Redesigning an antibody Fv against the bacterial ribosomal protein uL29, one mutant at a time

The target is uL29, a protein of the large ribosomal subunit in bacteria. The binder is an antibody Fv made of a heavy chain (HC) and a light chain (LC).

Target sequence, uL29: MKAEEIRTKTLDELEGQLGDLKKEQFNLRFQKATGQLENVARVRQVRRDIARVKTIAAQKRAEKK
Starting binder, HC then LC: VH: QVQLQQSGGGLVQPGGSMKIFCAASGFPMGKYYTDWVRQSPEKGLEWVAEIRPEWAGSETYYAESVKGRFTITRDDSKSRMSLQMNSLRAEDTGIYYCSGREYFIRYWGQGTTVTVSS VL: DIQLTQTPLSLPVSLGDQASISCRSSQSLLQYDVENFFHWYLQKPGQSPKLLIYKVSKRASGVPDRFSGSGSGTDFTLKISSVEAEDLGVYFCSQDFVPLTFGGGTKLEIK

Folding the sequences together gives this model.
């Protein structure tokens, strides 16, 4: 996910996007636990996207204050 | 305004096949999670299948009761999806809803009835 | 999977009564910080489900304030402060996280 795309989202949309990323992270953990995980790089990408969304959301909250 | 318009359905014999369709307006299916949910008097609302957004790899997931028999597909325009149902059983009878979730808000189609009976 | 258990399955009431519907999840939604994916739906006869309460306690557009949702963790409650005839139907709780699951439904009916 590109930072520029994330920055166009409202705080409510970022909350939703974070929830969707957690959904993917939960699914990947289940796939790993059952031996079904085929693309290990996605685990790292989802972690990076979660961190990026959290950072941008925090920046937007600070700008509102 | 989100609208999910369903088509297909009807009567089919056990062991038969059927394909049902969902067309979206105002809902970009490639961007969000889209699902099929069915309803019967015996089981209530039962999730059937999901196709994930493109950023999640467009992966498909199925309820255990339909794995290997049902296939969810999203078309290239990201405005339509379908459910191919093979080896149908009496317990697959119900109202099938297409559904999509934009963040926390889930939208529903009008439902289409699938009846599996001799 | 996260299973949702609704009680009661049938709820006969008189108009004007308070109604209360419980939903219990098999796993804590608070532990995973996903309570915002817990919702309530009303399905009237012949219709698809309609969103009633989302994110545990927020009323959907057009939903009267006699409806309220509450709860956390594994235990969630929908209350109707004064039942009206238009409230008849089947109420479902849901968790829209992974995988999408629903409670078994509670049929609200007038005695």
């Amino acid at each position: 996910m590109k930072a520029e795309e994330i920055r166009t989202k409202t705080l409510d949309e970022l909350e939703g996007q974070l929830g969707d990323l957690k959904k993917e992270q939960f699914n990947l953990r289940f796939q790993k636990a059952t031996g079904q995980l085929e693309n290990v790089a996605r685990v790292r990408q989802v972690r990076r996207d979660i961190a990026r969304v959290k950072t941008i959301a925090a920046q937007k909250r600070a700008e509102k204050k | 305004q989100v609208q999910l318009q369903q088509s297909g359905g009807g009567l089919v014999q056990p062991g038969g096949s059927m394909k049902i369709f969902c067309a979206a307006s105002g809902f970009p299916m490639g961007k969000y999670y889209t699902d099929w949910v069915r309803q019967s008097p015996e089981k209530g609302l039962e999730w059937v299948a999901e196709i994930r957004p493109e950023w999640a790899g467009s992966e498909t997931y199925y309820a255990e009761s339909v794995k290997g028999r049902f296939t969810i597909t999203r078309d290239d325009s990201k405005s339509r999806m379908s459910l191919q149902m093979n080896s149908l059983r009496a317990e697959d009878t119900g109202i099938y809803y297409c559904s999509g979730r934009e963040y926390f808000i889930r939208y529903w189609g009008q439902g289409t009835t699938v009846t599996v009976s001799s | 999977d996260i299973q949702l258990t609704q009680t009661p399955l049938s709820l006969p009431v008189s108009l004007g009564d308070q109604a209360s519907i419980s939903c219990r999840s098999s796993q804590s939604l608070l532990q995973y910080d996903v309570e915002n994916f817990f919702h309530w739906y009303l399905q009237k006869p012949g219709q698809s489900p309609k969103l009633l309460i989302y994110k545990v306690s927020k009323r959907a557009s057009g939903v009267p304030d006699r409806f309220s949702g509450s709860g956390s963790g594994t235990d969630f409650t929908l209350k109707i402060s004064s039942v009206e005839a238009e409230d008849l139907g089947v109420y479902f709780c849901s968790q829209d996280f992974v995988p999408l699951t629903f409670g078994g439904g509670t049929k609200l009916e007038i005695k």

Binder residues are marked HC or LC below, and unmarked residues belong to uL29. Antibody numbering simply counts along each chain. The structures and the binding outcomes were all computed by a structure prediction model, and nothing here was measured.

The site lies mostly on helices, with M1, K9 and N39 contributed by loops. It is crowded with charge: E13, E15, D20 and E24 are acidic, while K9, K23 and R42 are basic. Between them lie L21, F26 and small G16 and G19. In the starting model, HC R101 paired with D20, HC E59 with R42 and LC K55 with E15. HC Y103 hydrogen-bonded to K9 and lay against E13, G16 and Q17, while LC F97 covered K22, K23 and F26.

The first mutant combined HC W55Y, HC I105V, LC F37W and LC Y54A. HC W55 had rested on D20, L21 and E24, and LC F37 on G19; HC I105 and LC Y54 had no steady contact. Binding-wise, the four-substitution variant was predicted to be improved, and it became the baseline. HC Y55 now met M1, hydrogen-bonded to Q17 and made a backbone hydrogen bond to R42. LC W37 reached D20 as well as G19, and the unchanged LC D96 paired with K23. Tyrosine's mix of ring and hydroxyl probably suits this polar patch, though the gain belongs to the group.

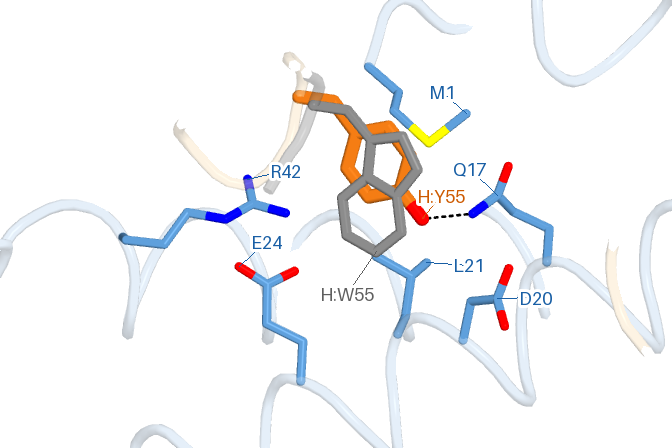
HC W55Y in close-up, with the old side chain in gray, the new one in orange and target residues M1, Q17, D20, L21, E24 and R42 in blue. Dashes in these pictures mark polar contacts in a single prediction; the text follows the consensus of the predictions, so the two can differ.

Next came HC G30S, HC Y33S, HC E102Q and LC W37F. HC Y33 had packed on D20 and LC W37 on G19 and D20, while HC G30 and HC E102 touched nothing steadily. For this variant, the predicted affinity showed a large loss, so the baseline stayed. None of the three new HC side chains made steady contact, and LC F37 kept only G19. LC D96 also lost K23, although HC E50 picked up a salt bridge to it. Less aromatic surface is a plausible cause, but the four changes can't be separated.

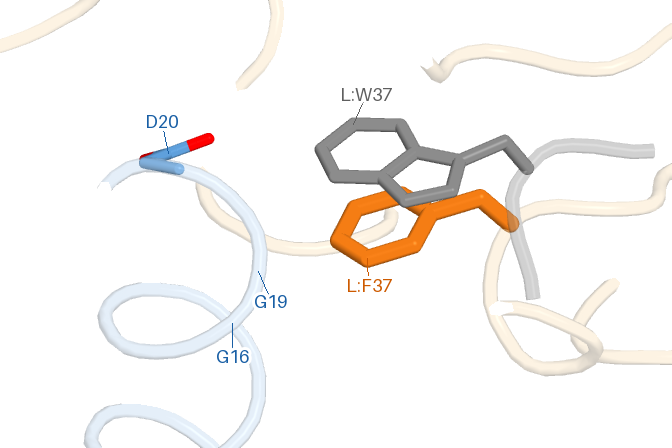
LC W37F in close-up, with target residues G16, G19 and D20.

HC R101G was tested alone. HC R101 formed a salt bridge with D20, though it also sat near the like-charged K23. The modeled complex suggested that R101G, versus the baseline, loosened binding severely, and it was dropped. The model could not place the mutant confidently, so there are no new contacts to read. Glycine has no side chain with which to answer D20's negative charge, which is the likely reason.

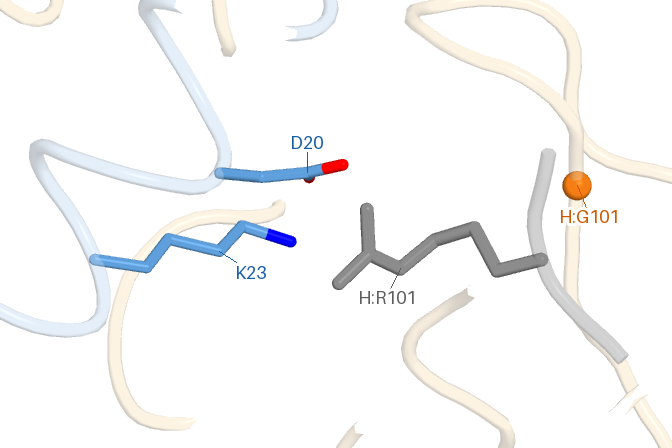
HC R101G in close-up, with target residues D20 and K23.

Another mutant carried HC Y33H, HC Y55F, HC R101K and LC F97V. The old residues covered D20 (HC Y33), M1, Q17 and R42 (HC Y55), D20 again (HC R101), and K23 and F26 (LC F97). The computed binding verdict was much worse, and the baseline held. Again no trustworthy placement emerged. Lysine keeps the positive charge of HC R101, so charge loss cannot be the explanation; one possibility is the missing hydroxyl at HC 55, but nothing isolates it.

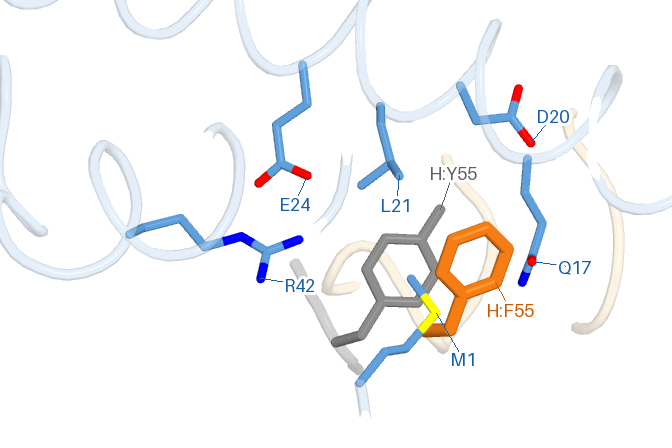
HC Y55F in close-up, with target residues M1, Q17, D20, L21, E24 and R42.

HC Y55T, a single substitution, replaced the tyrosine that met M1, Q17 and R42. Under Y55T, the predicted affinity of the binder moved sharply downward, and the baseline was kept. HC T55 had no steady contact, and LC D96 lost its links to K23. HC E50 gained a salt bridge to K23, and LC W37 packed on G16. Threonine still has a hydroxyl but no ring, so it is probably too small to fill the space.

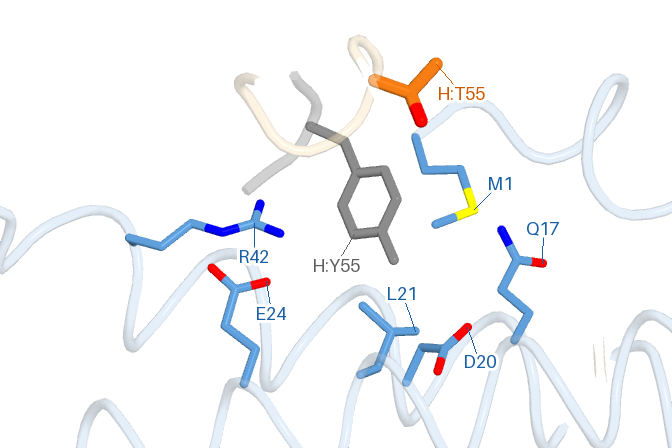
HC Y55T in close-up, with target residues M1, Q17, D20, L21, E24 and R42.

The following mutant joined HC Y33E, HC A56T, HC R101L and LC F97L. HC Y33 and HC R101 both engaged D20, HC A56 lightly grazed E24 and R42, and LC F97 packed on K23 and F26. Binding-wise, this variant was predicted to be badly impaired, leaving the baseline in place. Its pose was too uncertain to interpret. Uncharged leucine cannot pair with D20, which may have contributed.

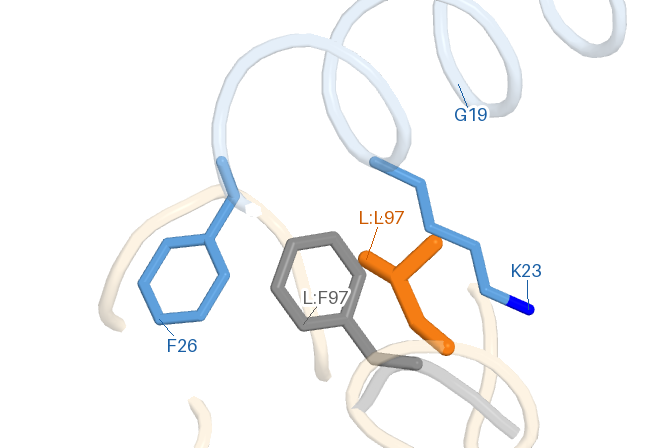
LC F97L in close-up, with the variant laid onto the earlier design's pose, and target residues G19, K23 and F26.

HC Y33S was then tried by itself, replacing the tyrosine that packed on D20. The predicted affinity showed a loss, plain rather than large, and the baseline did not change. HC S33 made no steady contact. Serine is small and ringless, so the simplest inference is lost packing against D20.

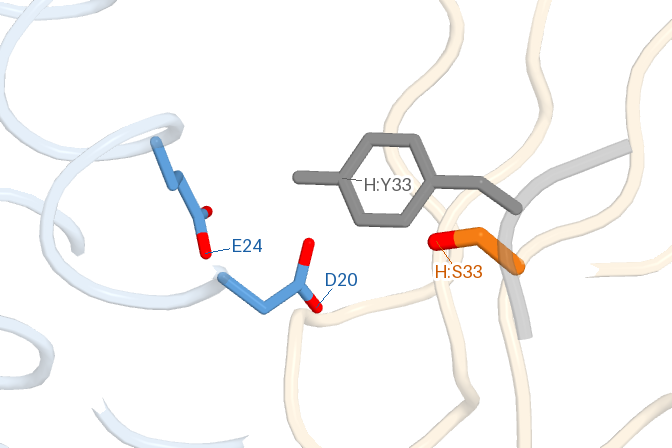
HC Y33S in close-up, with target residues D20 and E24.

A further mutant held HC Y33N, HC R101N, HC Y103H and LC K55L. Besides the D20 contacts of HC Y33 and HC R101, this altered HC Y103, which bonded to K9 and packed on E13, G16 and Q17, and LC K55, which paired with E15. The modeled complex suggested that the set, versus the baseline, loosened binding, and it was not carried forward. HC N101 hydrogen-bonded to K23, HC H103 to D20 and the backbone of G16, and HC N33 only grazed K23. LC L55 had no steady contact. The new hydrogen bonds probably did not make up for two lost salt bridges, with D20 and E15.

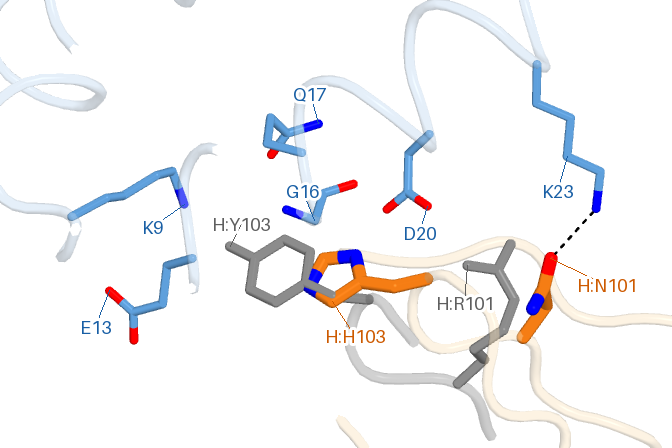
HC Y103H and HC R101N in close-up, with target residues K9, E13, G16, Q17, D20 and K23.

HC A56I, HC R101K, HC Y103F and LC K55H came next, at the positions touching E24 and R42, D20, K9 with its neighbors, and E15. The binding verdict for this binder was predicted to be far worse, and the baseline stood. The model gave no dependable pose. Phenylalanine cannot make the K9 hydrogen bond through its side chain, one possible factor among four.

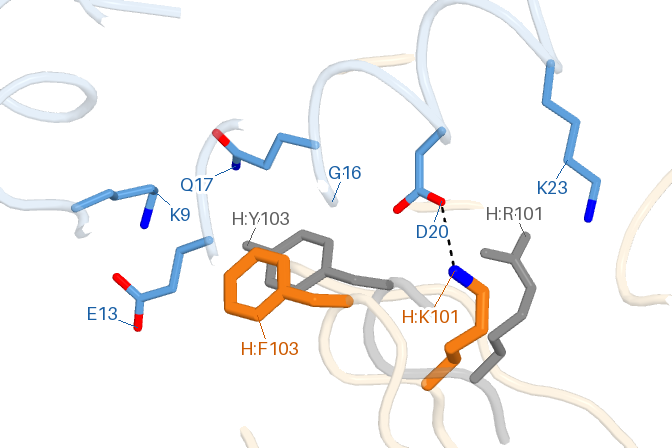
HC Y103F and HC R101K in close-up, with target residues K9, E13, G16, Q17, D20 and K23.

HC F104Y was a single substitution of a ring that packed on G16. Under F104Y, the predicted affinity moved upward, and this mutant became the new baseline. HC Y104 made only light contact with E15, G16 and G19, while HC Y55 gained packing on L21. The contacts explain little of this; perhaps an added hydroxyl is more at ease than a bare ring beside polar E15.

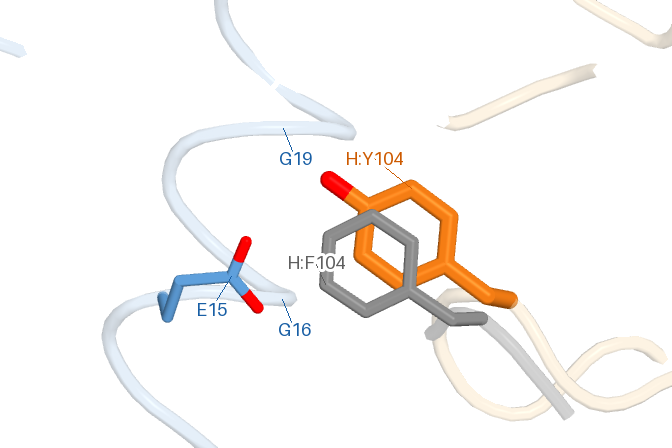
HC F104Y in close-up, with target residues E15, G16 and G19.

LC V98I, also alone, enlarged a side chain that packed on F26. Binding-wise, it was predicted to be strongly impaired, and the baseline remained. LC I98 touched F26 and also N27, but HC Y55 lost L21 and HC E59 lost a hydrogen bond to N39. These contacts do not clearly explain so large a drop from such a small change.

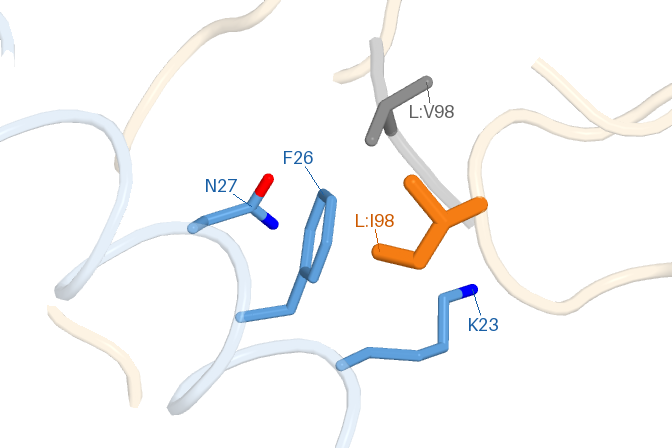
LC V98I in close-up, with target residues K23, F26 and N27.

HC Y103F was now tested on its own, removing only the hydroxyl from the tyrosine that bonded to K9. The predicted affinity showed a large loss, and the baseline was unchanged. HC F103 still packed on E13 and G16, but the K9 hydrogen bond and the Q17 packing were gone. The missing hydroxyl is the likely cause.

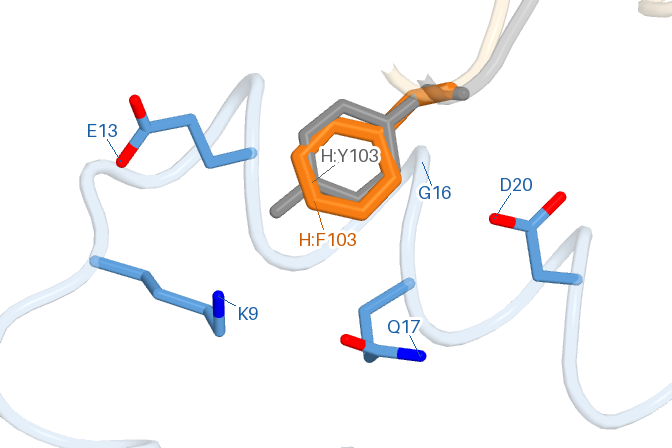
HC Y103F in close-up, with target residues K9, E13, G16, Q17 and D20.

The next set was HC R52Q, HC Y55W, HC Y104H and LC W37E. HC R52 lightly touched E24 and N27; HC Y55 met M1, Q17, L21 and R42; HC Y104 grazed E15, G16 and G19; and LC W37 packed on G19, D20 and K23. The modeled complex suggested that the set, versus the baseline, loosened binding greatly, so it was discarded. HC W55 packed on D20 and L21 but lost M1, Q17 and R42. HC Q52, HC H104 and LC E37 made only slight contacts, with N27, D12 and G19 respectively. HC Y103 also lost K9. Swapping a broad aromatic for glutamate at LC 37 probably cost packing, though its share is unknown.

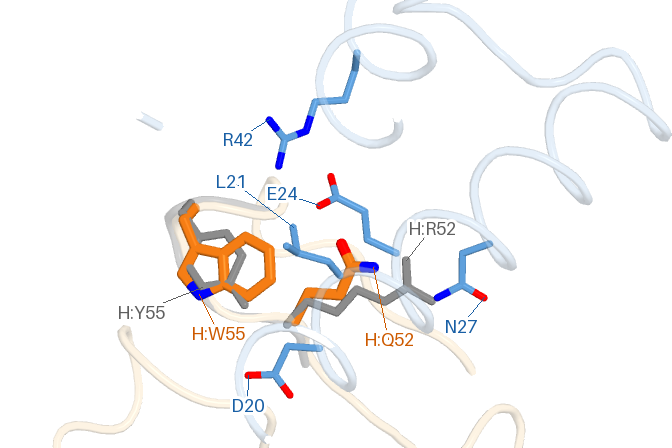
HC Y55W and HC R52Q in close-up, with the old binder laid onto the new pose, and target residues D20, L21, E24, N27 and R42.

Then came HC R52D, HC A56P, HC R101P and HC Y103W, altering light contacts at E24, N27 and R42, the D20 salt bridge, and the K9 hydrogen bond with its surrounding packing. The predicted binding verdict was much worse, and the baseline survived. No reliable pose was available. Losing two arginines beside acidic D20 and E24 is a reasonable suspect.

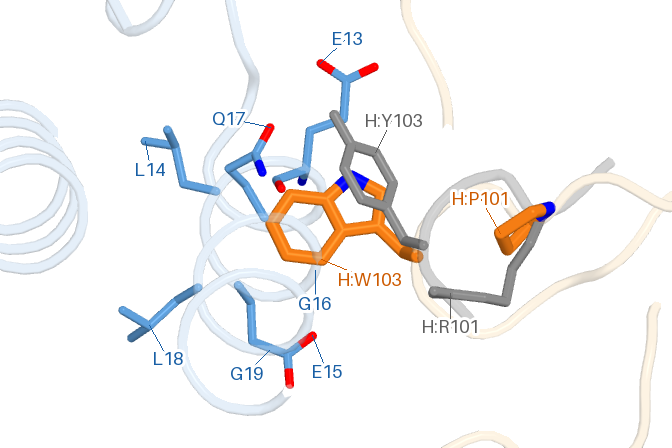
HC Y103W and HC R101P in close-up, with the variant laid onto the earlier design's pose, and target residues E13, L14, E15, G16, Q17, L18 and G19.

Another mutant combined HC Y33S, HC E102K, LC A54Y and LC V98I. HC Y33 packed on D20, HC E102 sat near like-charged E13, LC A54 touched nothing steadily, and LC V98 packed on F26. Under this set, the predicted affinity moved upward, making it the new baseline. HC S33, HC K102 and LC Y54 had no steady contact, while LC I98 packed on K23 and N27. HC R52 gained a salt bridge to E24, and HC E59 packed on N39. Relieving the repulsion near E13 may have helped. HC Y33S and LC V98I had each looked harmful alone, HC Y33S on an earlier baseline, so their effects seem to depend on context.

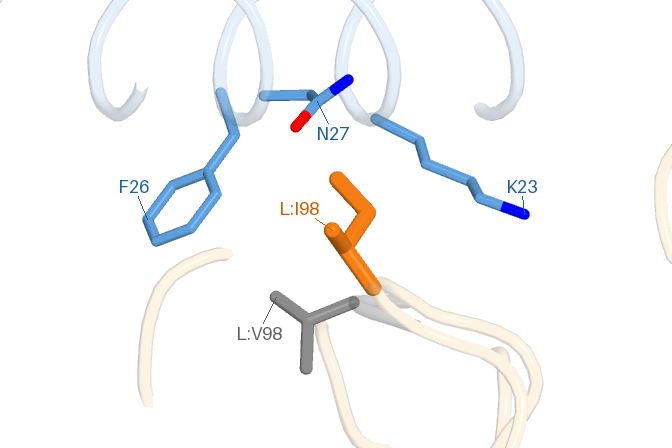
LC V98I in close-up, with target residues K23, F26 and N27.

HC Y55S, HC A56L, LC Y32F and LC I98L followed. HC Y55 met M1, Q17, L21 and R42; HC A56 grazed E24 and R42; LC Y32 packed on F26; and LC I98 packed on K23 and N27. Binding-wise, the variant was predicted to be severely impaired, and the baseline held. HC L56 packed on D20 and E24 and made a backbone hydrogen bond to R42, but HC S55 and LC F32 had no steady contact, and LC L98 kept only K23. Serine's lack of a ring at HC 55 is the likeliest weakness, without proof.

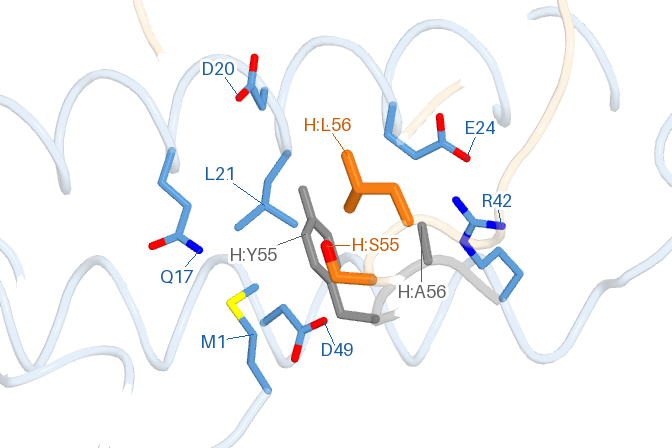
HC Y55S and HC A56L in close-up, with target residues M1, Q17, D20, L21, E24, R42 and D49.

HC S33G, HC Y104F, LC V34F and LC W37F formed the next mutant. HC S33 and LC V34 had no steady contact, HC Y104 lightly touched E15, G16 and G19, and LC W37 packed on G19, D20 and K23. The predicted affinity showed a large loss, and the baseline stayed. HC F104 packed on D12, E15 and G16, yet LC F37 kept only G19, and HC Y55 lost M1 and Q17. More packing at HC 104 did not rescue the group; the smaller ring at LC 37 may have cost contact.

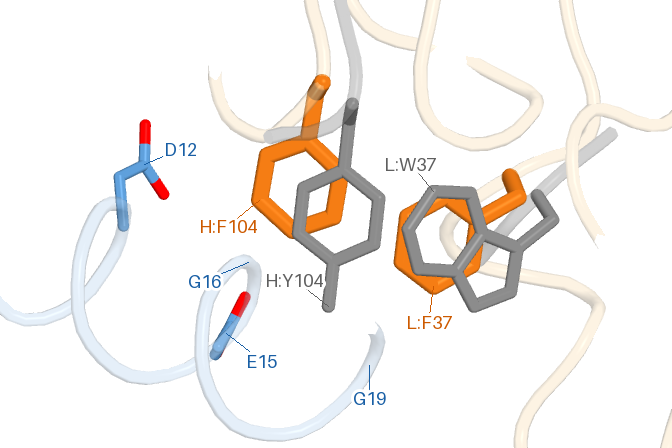
HC Y104F and LC W37F in close-up, with the old binder laid onto the new pose, and target residues D12, E15, G16 and G19.

That was the last trial. The overall best is the mutant that brought in HC Y33S, HC E102K, LC A54Y and LC V98I, on top of the earlier HC W55Y, HC I105V, LC F37W and HC F104Y. It was predicted to bind far better than the start.

Final binder, HC then LC: VH: QVQLQQSGGGLVQPGGSMKIFCAASGFPMGKYSTDWVRQSPEKGLEWVAEIRPEYAGSETYYAESVKGRFTITRDDSKSRMSLQMNSLRAEDTGIYYCSGRKYYVRYWGQGTTVTVSS VL: DIQLTQTPLSLPVSLGDQASISCRSSQSLLQYDVENWFHWYLQKPGQSPKLLIYKVSKRASGVPDRFSGSGSGTDFTLKISSVEAEDLGVYFCSQDFIPLTFGGGTKLEIK

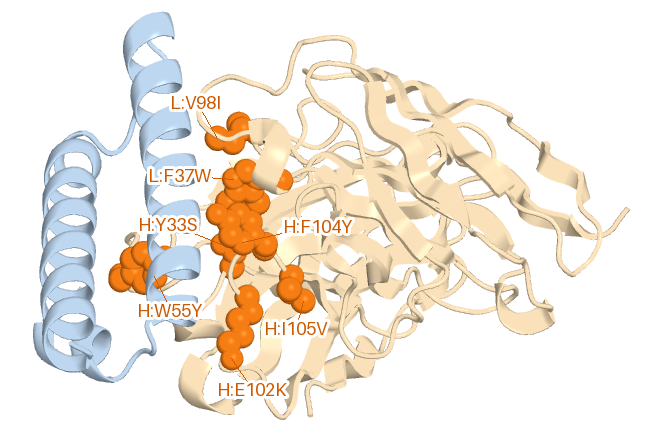
The whole final complex, with the target in pale blue, the binder in pale orange, and side chains that differ from the start as orange spheres.

What does this target want from a binder? The predictions favor a positive side chain facing D20, and specifically arginine at HC 101: glycine failed alone, and lysine, leucine, asparagine and proline all sat in losing groups. They favor tyrosine at HC 103, where removing the hydroxyl alone was costly and histidine and tryptophan appeared only in losing sets. Tyrosine also looks best at HC 55, where it spans M1, Q17, L21 and R42; threonine failed alone, and phenylalanine, serine and a return to tryptophan failed in company.

At HC 104, tyrosine beat phenylalanine directly. The evidence is softer elsewhere, because edits came together: keep a broad tryptophan at LC 37 over G19, D20 and K23, phenylalanine at LC 97 over K23 and F26, arginine at HC 52 near D20 and E24, and small alanine at HC 56. LC D96, never altered, offers a negative partner for K23.

What to avoid is trimming these aromatics, dropping their hydroxyls at HC 55 or 103, or giving up the arginine opposite D20. HC 33 and LC 98 call for caution rather than a rule, since the same substitution at each lost alone and later sat in a winning group. Retest such positions whenever the surrounding design changes.